Designing a minibinder against a toxin-antitoxin translational repressor

The target was the cytotoxic translational repressor of a toxin-antitoxin stability system from Verrucomicrobiota, possibly just one domain of it.

Target sequence: MSDRRRHYESHLSSAAAAFVIGLPRCKQRLVLDLADQLAAHPFQVSDYRETDAAGRMVENLLCDGYLFSYWVDHASREVRITDIIKI

Starting minibinder: MKEEKLKEIEKLLKEKAEEIEGLDELQQKVAFIAHLAGLKKRFPEVLSGEEIDKRLEKFYKKILERPGVSPEELFEEAMEVLREFFEEYVLQ

Predicted starting complex, target first:
Amino acid sequence: MSDRRRHYESHLSSAAAAFVIGLPRCKQRLVLDLADQLAAHPFQVSDYRETDAAGRMVENLLCDGYLFSYWVDHASREVRITDIIKI
Amino acid sequence: MKEEKLKEIEKLLKEKAEEIEGLDELQQKVAFIAHLAGLKKRFPEVLSGEEIDKRLEKFYKKILERPGVSPEELFEEAMEVLREFFEEYVLQ
Repeated sequence: MSDRRRHYESHLSSAAAAFVIGLPRCKQRLVLDLADQLAAHPFQVSDYRETDAAGRMVENLLCDGYLFSYWVDHASREVRITDIIKI
Repeated sequence: MKEEKLKEIEKLLKEKAEEIEGLDELQQKVAFIAHLAGLKKRFPEVLSGEEIDKRLEKFYKKILERPGVSPEELFEEAMEVLREFFEEYVLQ
């Protein structure tokens, strides 16, 4: 059964988008695919989570040499990526 | 003063290292890396540029590849990187 309310989309902050634009094109594609994978699994267990200053539960997941910091906005069904760090 | 910024960064890193002592090893490493990345954004006047980015990338890879790194070691090794960077590029 297909239910659009179960589909999540990734959203990159301006800082995360700037990081991606600064990468070589092959790495841009890789990182954007990883971001989509985060949205495909919005309930996955991240490597570390903590509350930010705004009270949001920030997830931190190490994936393929990048650390993604994000929070899941269940009301809008978005995985909101706030930062991406090259490891 | 830039020396005061380094002391403040050191305090925040030490506090984080103490905070994460109860986590498992991977969680400790990820939490510490995420915290240090946040400090880069909080202290852009002293922690910006390609050189600190390269040094921190090397540090992150080193600690993720080594088993058995304690939070105290994470703190001490990070401070070694930061002090060398400050002496060479910031406190000139």

Every structure and every effect on binding here was predicted by computer, and none was measured.

Round 1. We begin with I33V, in the binder's second helix, where Ile33 rested against the target's Leu67 and Ile87. The variant underperformed in silico. Valine kept Leu67 but lost Ile87, and the binder's Leu64 lost the target's Leu62. One carbon fewer probably left this hydrophobic patch underfilled.

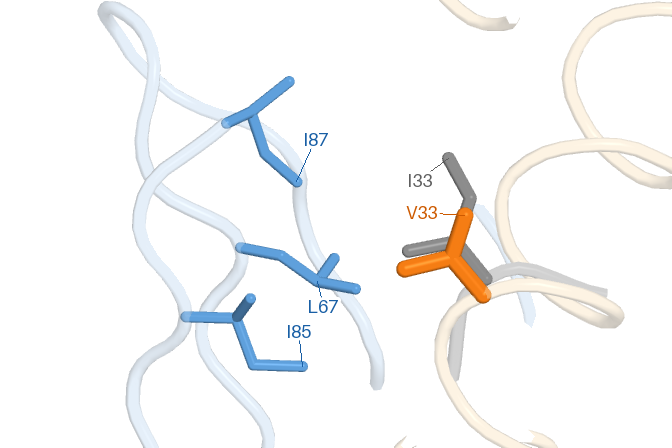
I33V beside target Leu67, Ile85 and Ile87, with the old side chain gray, the new one orange and target residues blue. Throughout, dashed lines are the polar contacts of just the one model drawn; the text counts only contacts that most of the models share.

Round 2. V30T altered a valine in the same helix that lay against the target's Asp47, Tyr48 and Asn60. This was computed to be unfavorable. Threonine touched the same residues, so contacts alone gave no explanation, though burying its hydroxyl may have been costly.

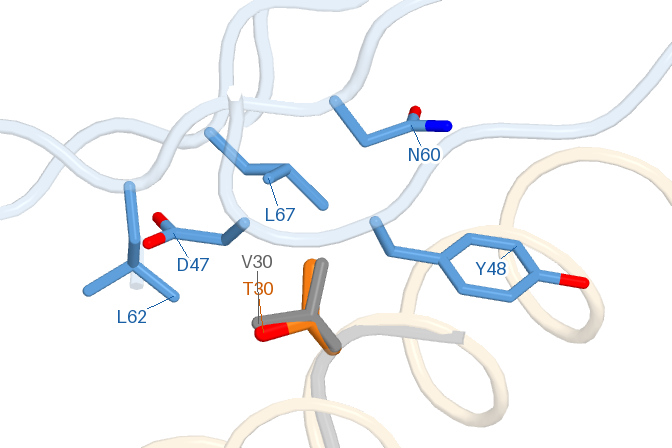
V30T with target Asp47, Tyr48, Asn60, Leu62 and Leu67.

Round 3. In the third helix, Y60E replaced a tyrosine that covered the target's Ile85 and Ile87. The predicted loss was large. The model could no longer place the binder reliably, presumably because a charged carboxylate was a poor substitute for a ring against two isoleucines.

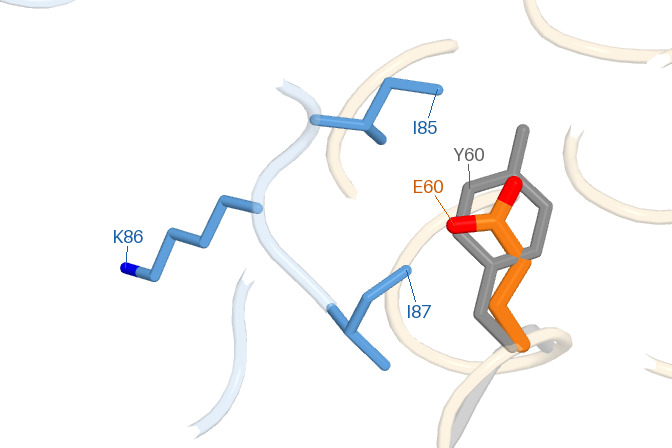
Y60E overlaid on the earlier design's pose, near target Ile85, Lys86 and Ile87.

Round 4. A31G removed a second-helix methyl group that pressed on the target's Tyr48. The variant outperformed in silico and became the parent sequence. Glycine only grazed Tyr48, while the binder's Lys16 gained a hydrogen bond to it. The extra room may have let that ring settle.

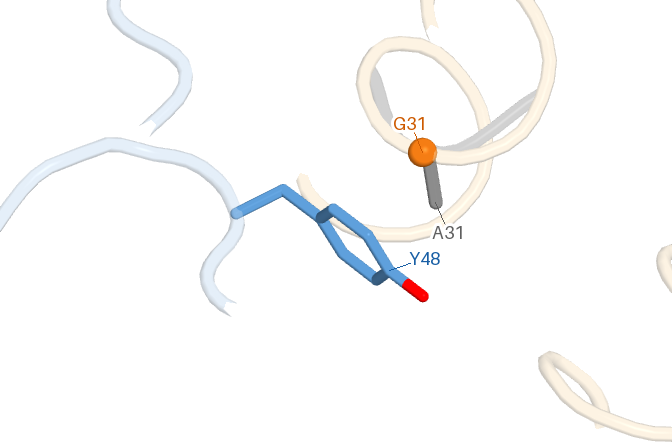
A31G next to target Tyr48.

Round 5. E57Q/K61R changed the third helix. Glu57 had formed a salt bridge with the target's Lys86, while Lys61 touched Ile87 and sat near Lys86's like charge. The pair brought a predicted gain and was carried forward. Gln57 hydrogen-bonded to the backbone of Lys86 and Ile87, Arg61 did so to that of Ile87, and the binder's Val30 reached the target's Leu62. Gripping the target's chain end plausibly outweighed the lost salt bridge, though neither change was tested alone.

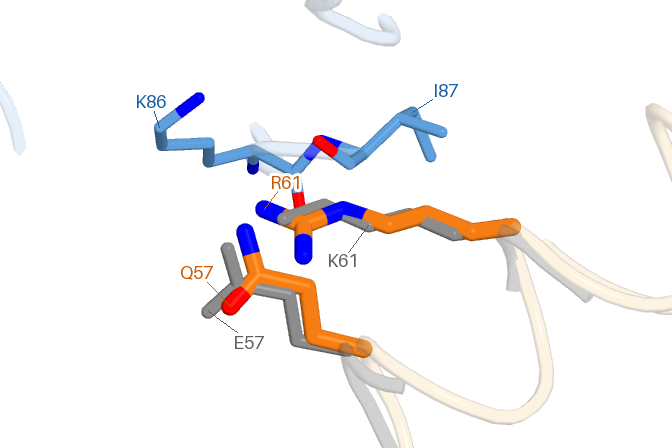
E57Q/K61R with target Lys86 and Ile87.

Round 6. A37G/G38K/R42Q fell in the second helix, where Ala37 met the target's Ile85 and the other two had no lasting contact. By the model, this variant was more likely to bind, and it became the parent sequence. Lys38 formed a salt bridge with the target's Glu50, Gly37 skimmed Asp83 and Ile85, and Gln42 stayed clear. The binder's Val30 added Leu67 to its partners, and Ile33 added Ile85. Both charge pairing and closer packing may have contributed.

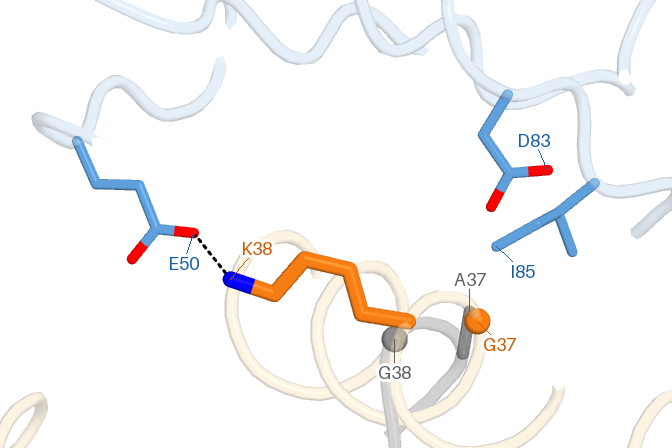
A37G and G38K with target Glu50, Asp83 and Ile85.

Round 7. K16H replaced the first-helix lysine that hydrogen-bonded to the target's Tyr48 and paired with Glu50. The result was a predicted loss. Histidine made neither bond and merely brushed Tyr48, probably because it was shorter and mostly uncharged.

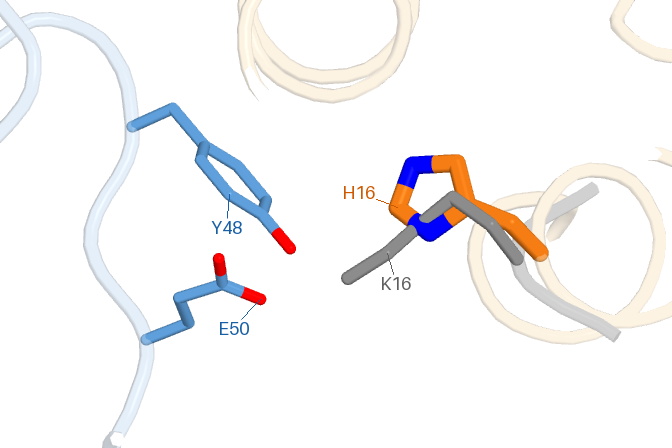
K16H near target Tyr48 and Glu50.

Round 8. Next came L26K/Q27W/Q57R. In the second helix, Leu26 leaned on the target's Asp47 and Gln27 grazed Asp47 and Tyr48, while Gln57 bonded to Ile87's backbone. The combination underperformed in silico. Lys26 gained a salt bridge to Asp47, and Trp27 bonded to that residue's backbone and met Tyr48. But Arg57 lacked the backbone bond and the binder's Leu64 left Ile87, losses that perhaps outweighed the additions.

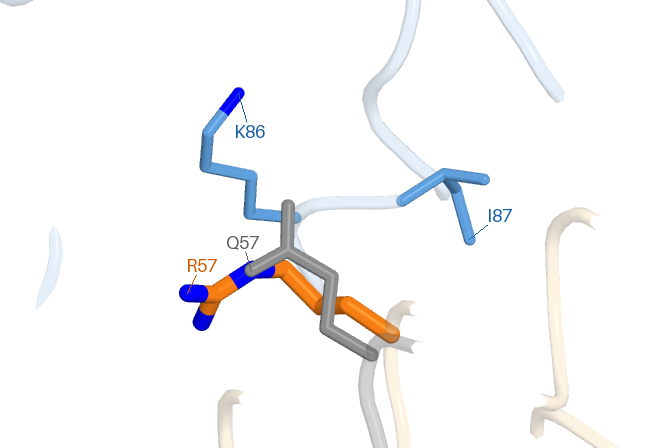
Q57R beside target Lys86 and Ile87.

Round 9. L23G/G31Q/Y60M altered the binder's loop residue Leu23 and nearby Gly31, both beside the target's Tyr48, along with Tyr60 over Ile85 and Ile87. The model judged it far less likely to bind. No dependable arrangement emerged. Stripping the leucine, crowding Tyr48 or losing the aromatic ring could each have been responsible.

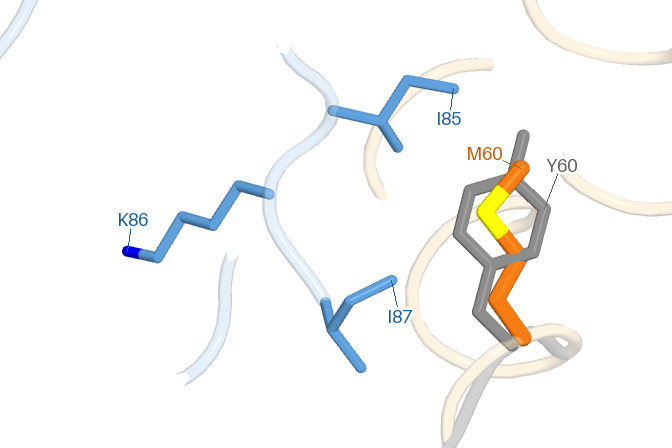
Y60M overlaid on the earlier design's pose, near target Ile85, Lys86 and Ile87.

Round 10. E19D shortened a first-helix glutamate lying near the target's similarly charged Glu50. The prediction was essentially unchanged, and the parent sequence stayed. Aspartate made no persistent contact, suggesting that the repulsion had mattered little.

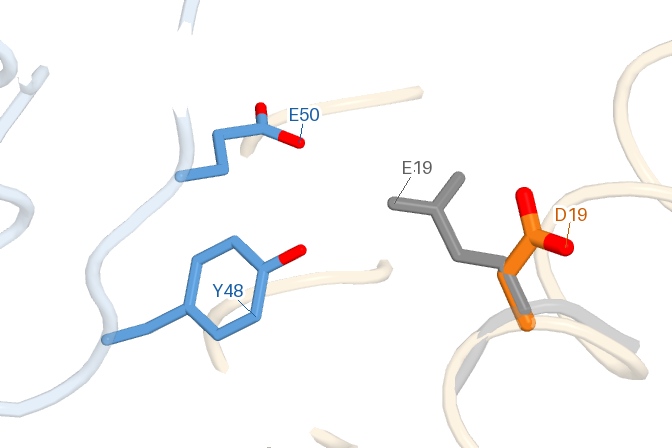
E19D near target Tyr48 and Glu50.

Round 11. R61H exchanged an arginine that, in the current parent sequence, simply rested on the target's Ile87. It was computed to be neutral and was not adopted. Histidine kept that contact and hydrogen-bonded to Ile87's backbone, so a full positive charge seemed unnecessary here.

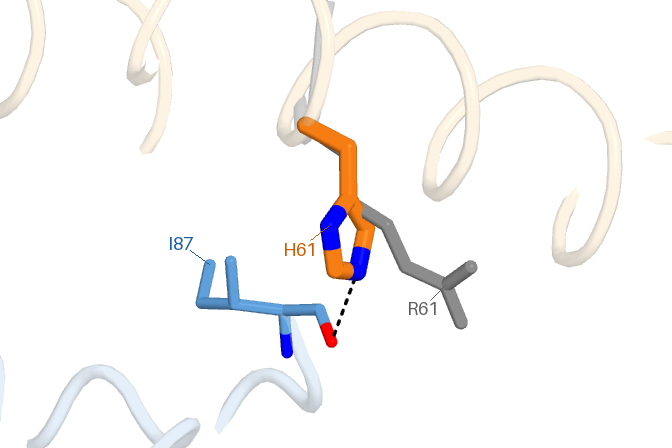
R61H against target Ile87.

Round 12. E19D/V30T/Y60F revisited Glu19 near the target's Glu50, Tyr60 on Ile85 and Ile87, and Val30, now touching Asp47, Tyr48, Asn60, Leu62 and Leu67. Together these were computed to be unfavorable. Asp19 again withdrew, Phe60 held both isoleucines, and Thr30 lost Leu62. The earlier single changes made threonine the likeliest cause, although phenylalanine was never tested alone.

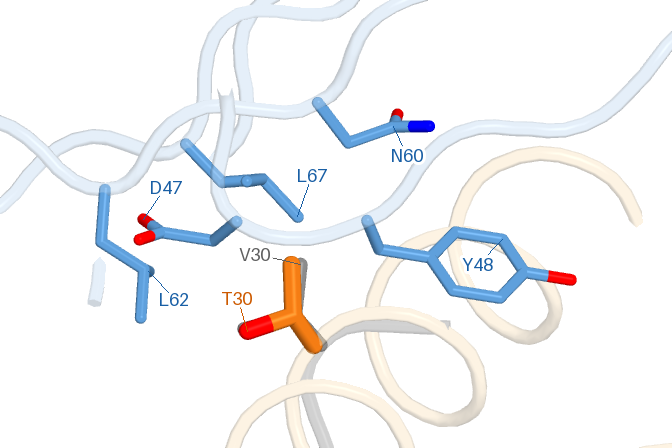
V30T among target Asp47, Tyr48, Asn60, Leu62 and Leu67.

Round 13. L23S/L26I/G31I changed Leu23 and Gly31, flanking the target's Tyr48, and Leu26, on Asp47. A large predicted loss followed. Ser23 and Ile26 disengaged, Ile31 pressed on Tyr48, and the binder shifted. Its Ala34 picked up Tyr48 and Leu67, and its Lys38 met Ile85, but Lys16 lost both bonds. Bulk at position 31 may have displaced the helix just as the leucine contacts were removed.

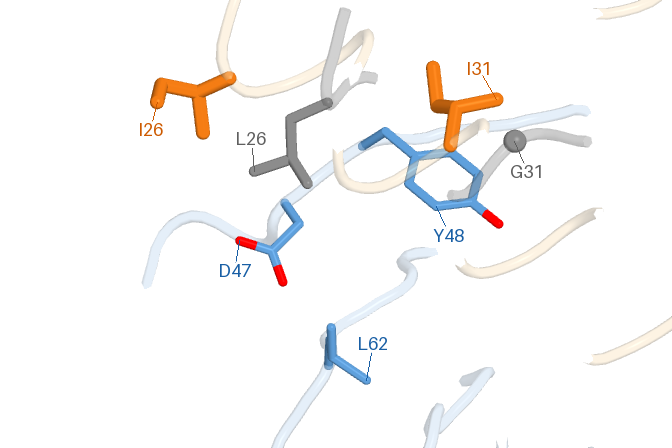
L26I and G31I with target Asp47, Tyr48 and Leu62.

Round 14. L23W/V30E replaced the loop leucine on the target's Tyr48 and the valine nestled among five target residues. The variant underperformed badly in silico. Its placement was too uncertain to read contacts. Glutamate would have put a charge beside the target's Asp47 and two leucines, and tryptophan may have been too large.

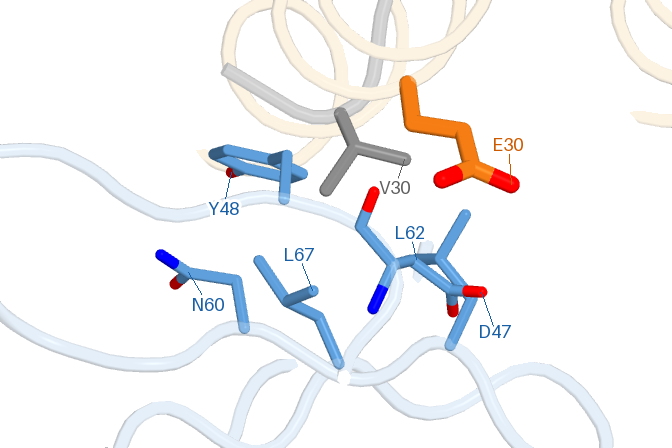
V30E with target Asp47, Tyr48, Asn60, Leu62 and Leu67.

Round 15. In L26M/I33G, the outgoing leucine touched the target's Asp47, and the isoleucine spanned Leu67, Ile85 and Ile87. This was computed to be strongly unfavorable. Met26 kept its contact, but Gly33 scarcely reached Leu67. The binder's Val30 also lost both target leucines, and Lys41 lost a hydrogen bond to the backbone of the target's Thr82. Echoing round 1, a hollow at position 33 was the probable cause.

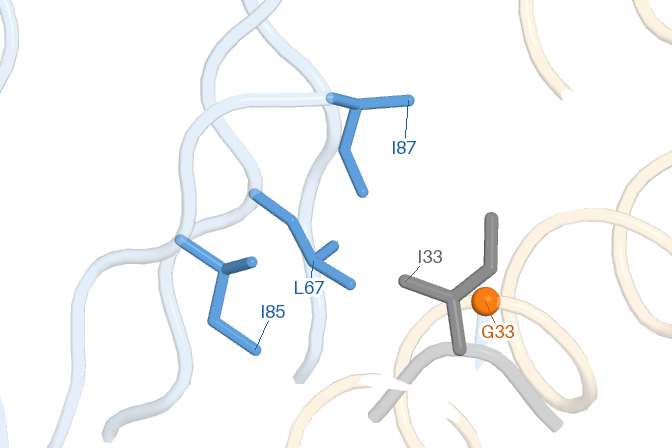
I33G facing target Leu67, Ile85 and Ile87.

Round 16. L23E/V30F/R61Q altered Leu23 on the target's Tyr48, the closely surrounded Val30, and Arg61 on Ile87. By the model, binding became much less likely. No trustworthy complex was produced. Phenylalanine may have overfilled valine's space, and glutamate would have added charge near the target's Asp47, but the effects could not be separated.

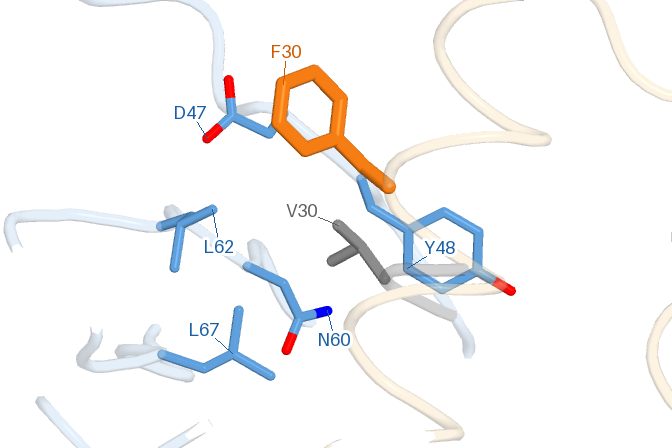
V30F with target Asp47, Tyr48, Asn60, Leu62 and Leu67.

Round 17. Q27Y/Q57I replaced two glutamines, one grazing the target's Asp47 and Tyr48, the other lying along Lys86 and Ile87 with a backbone hydrogen bond. The predicted loss was substantial. Tyr27 met Asp47, but Ile57, whose side chain cannot hydrogen-bond, hardly reached its partners. The binder's Leu26, Val30 and Ile33 lost Asp47, Leu62 and Ile85 respectively, suggesting a general loosening.

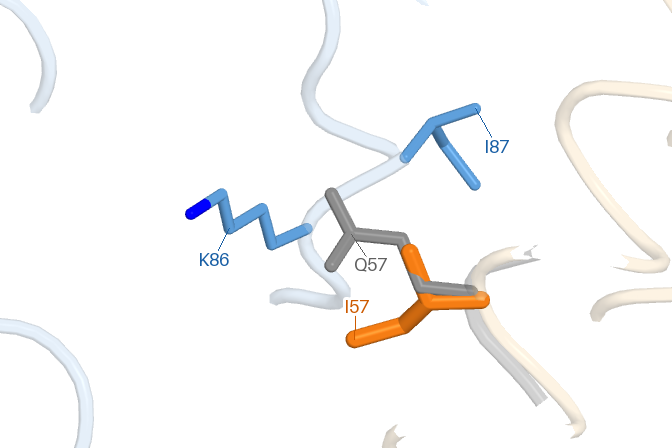
Q57I beside target Lys86 and Ile87.

Round 18. K41E/Q57S/R61K involved the second-helix Lys41, which paired with the target's Asp83 and bonded to Thr82's backbone, plus Gln57 and Arg61, both on Ile87. The variant underperformed in silico. Glu41 lost both bonds and faced Asp83 with a like charge, Ser57 fell short of the backbone, and Lys61 stayed on Ile87. The charge reversal and the missing hydrogen bond probably both contributed.

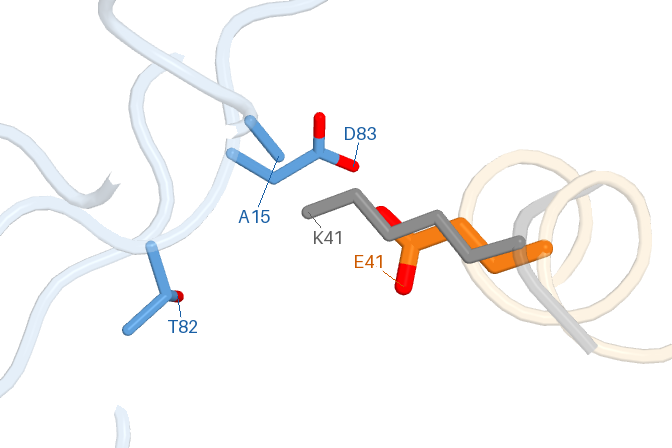
K41E with target Ala15, Thr82 and Asp83.

The best design was therefore the parent sequence from round 6, carrying A31G/A37G/G38K/R42Q/E57Q/K61R. It far outperformed the starting design in silico, with a confidently predicted interface.

Final minibinder: MKEEKLKEIEKLLKEKAEEIEGLDELQQKVGFIAHLGKLKKQFPEVLSGEEIDKRLQKFYRKILERPGVSPEELFEEAMEVLREFFEEYVLQ

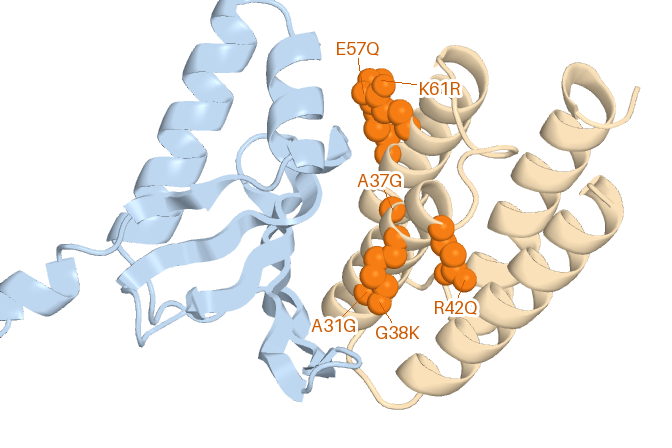
The final complex, with the target pale blue, the binder pale orange and side chains that differ from the start as orange spheres.

Overall, the predictions favored closely fitted hydrophobic side chains on the target's strands: the binder's Val30 against Tyr48, Leu62 and Leu67, Ile33 across Leu67, Ile85 and Ile87, and Tyr60 over the two isoleucines. Leu23, Leu26 and Leu64 extended this surface, though none was changed alone. Glycine at 31 seemed to give the target's Tyr48 room.

Around that core, the model favored lysines at binder positions 16 and 38 for the target's Glu50, lysine at 41 for Asp83, and glutamine at 57 for the backbone of Ile87. Aspartate at 19 and histidine at 61 were tolerated. The predictions argued against shrinking position 33, making 30 polar, charging 60 or replacing Lys16 with histidine. On the weaker evidence of combined changes, they also argued against bulk at 30 or 31, negative charge at 41, and giving up Leu23 or Gln57.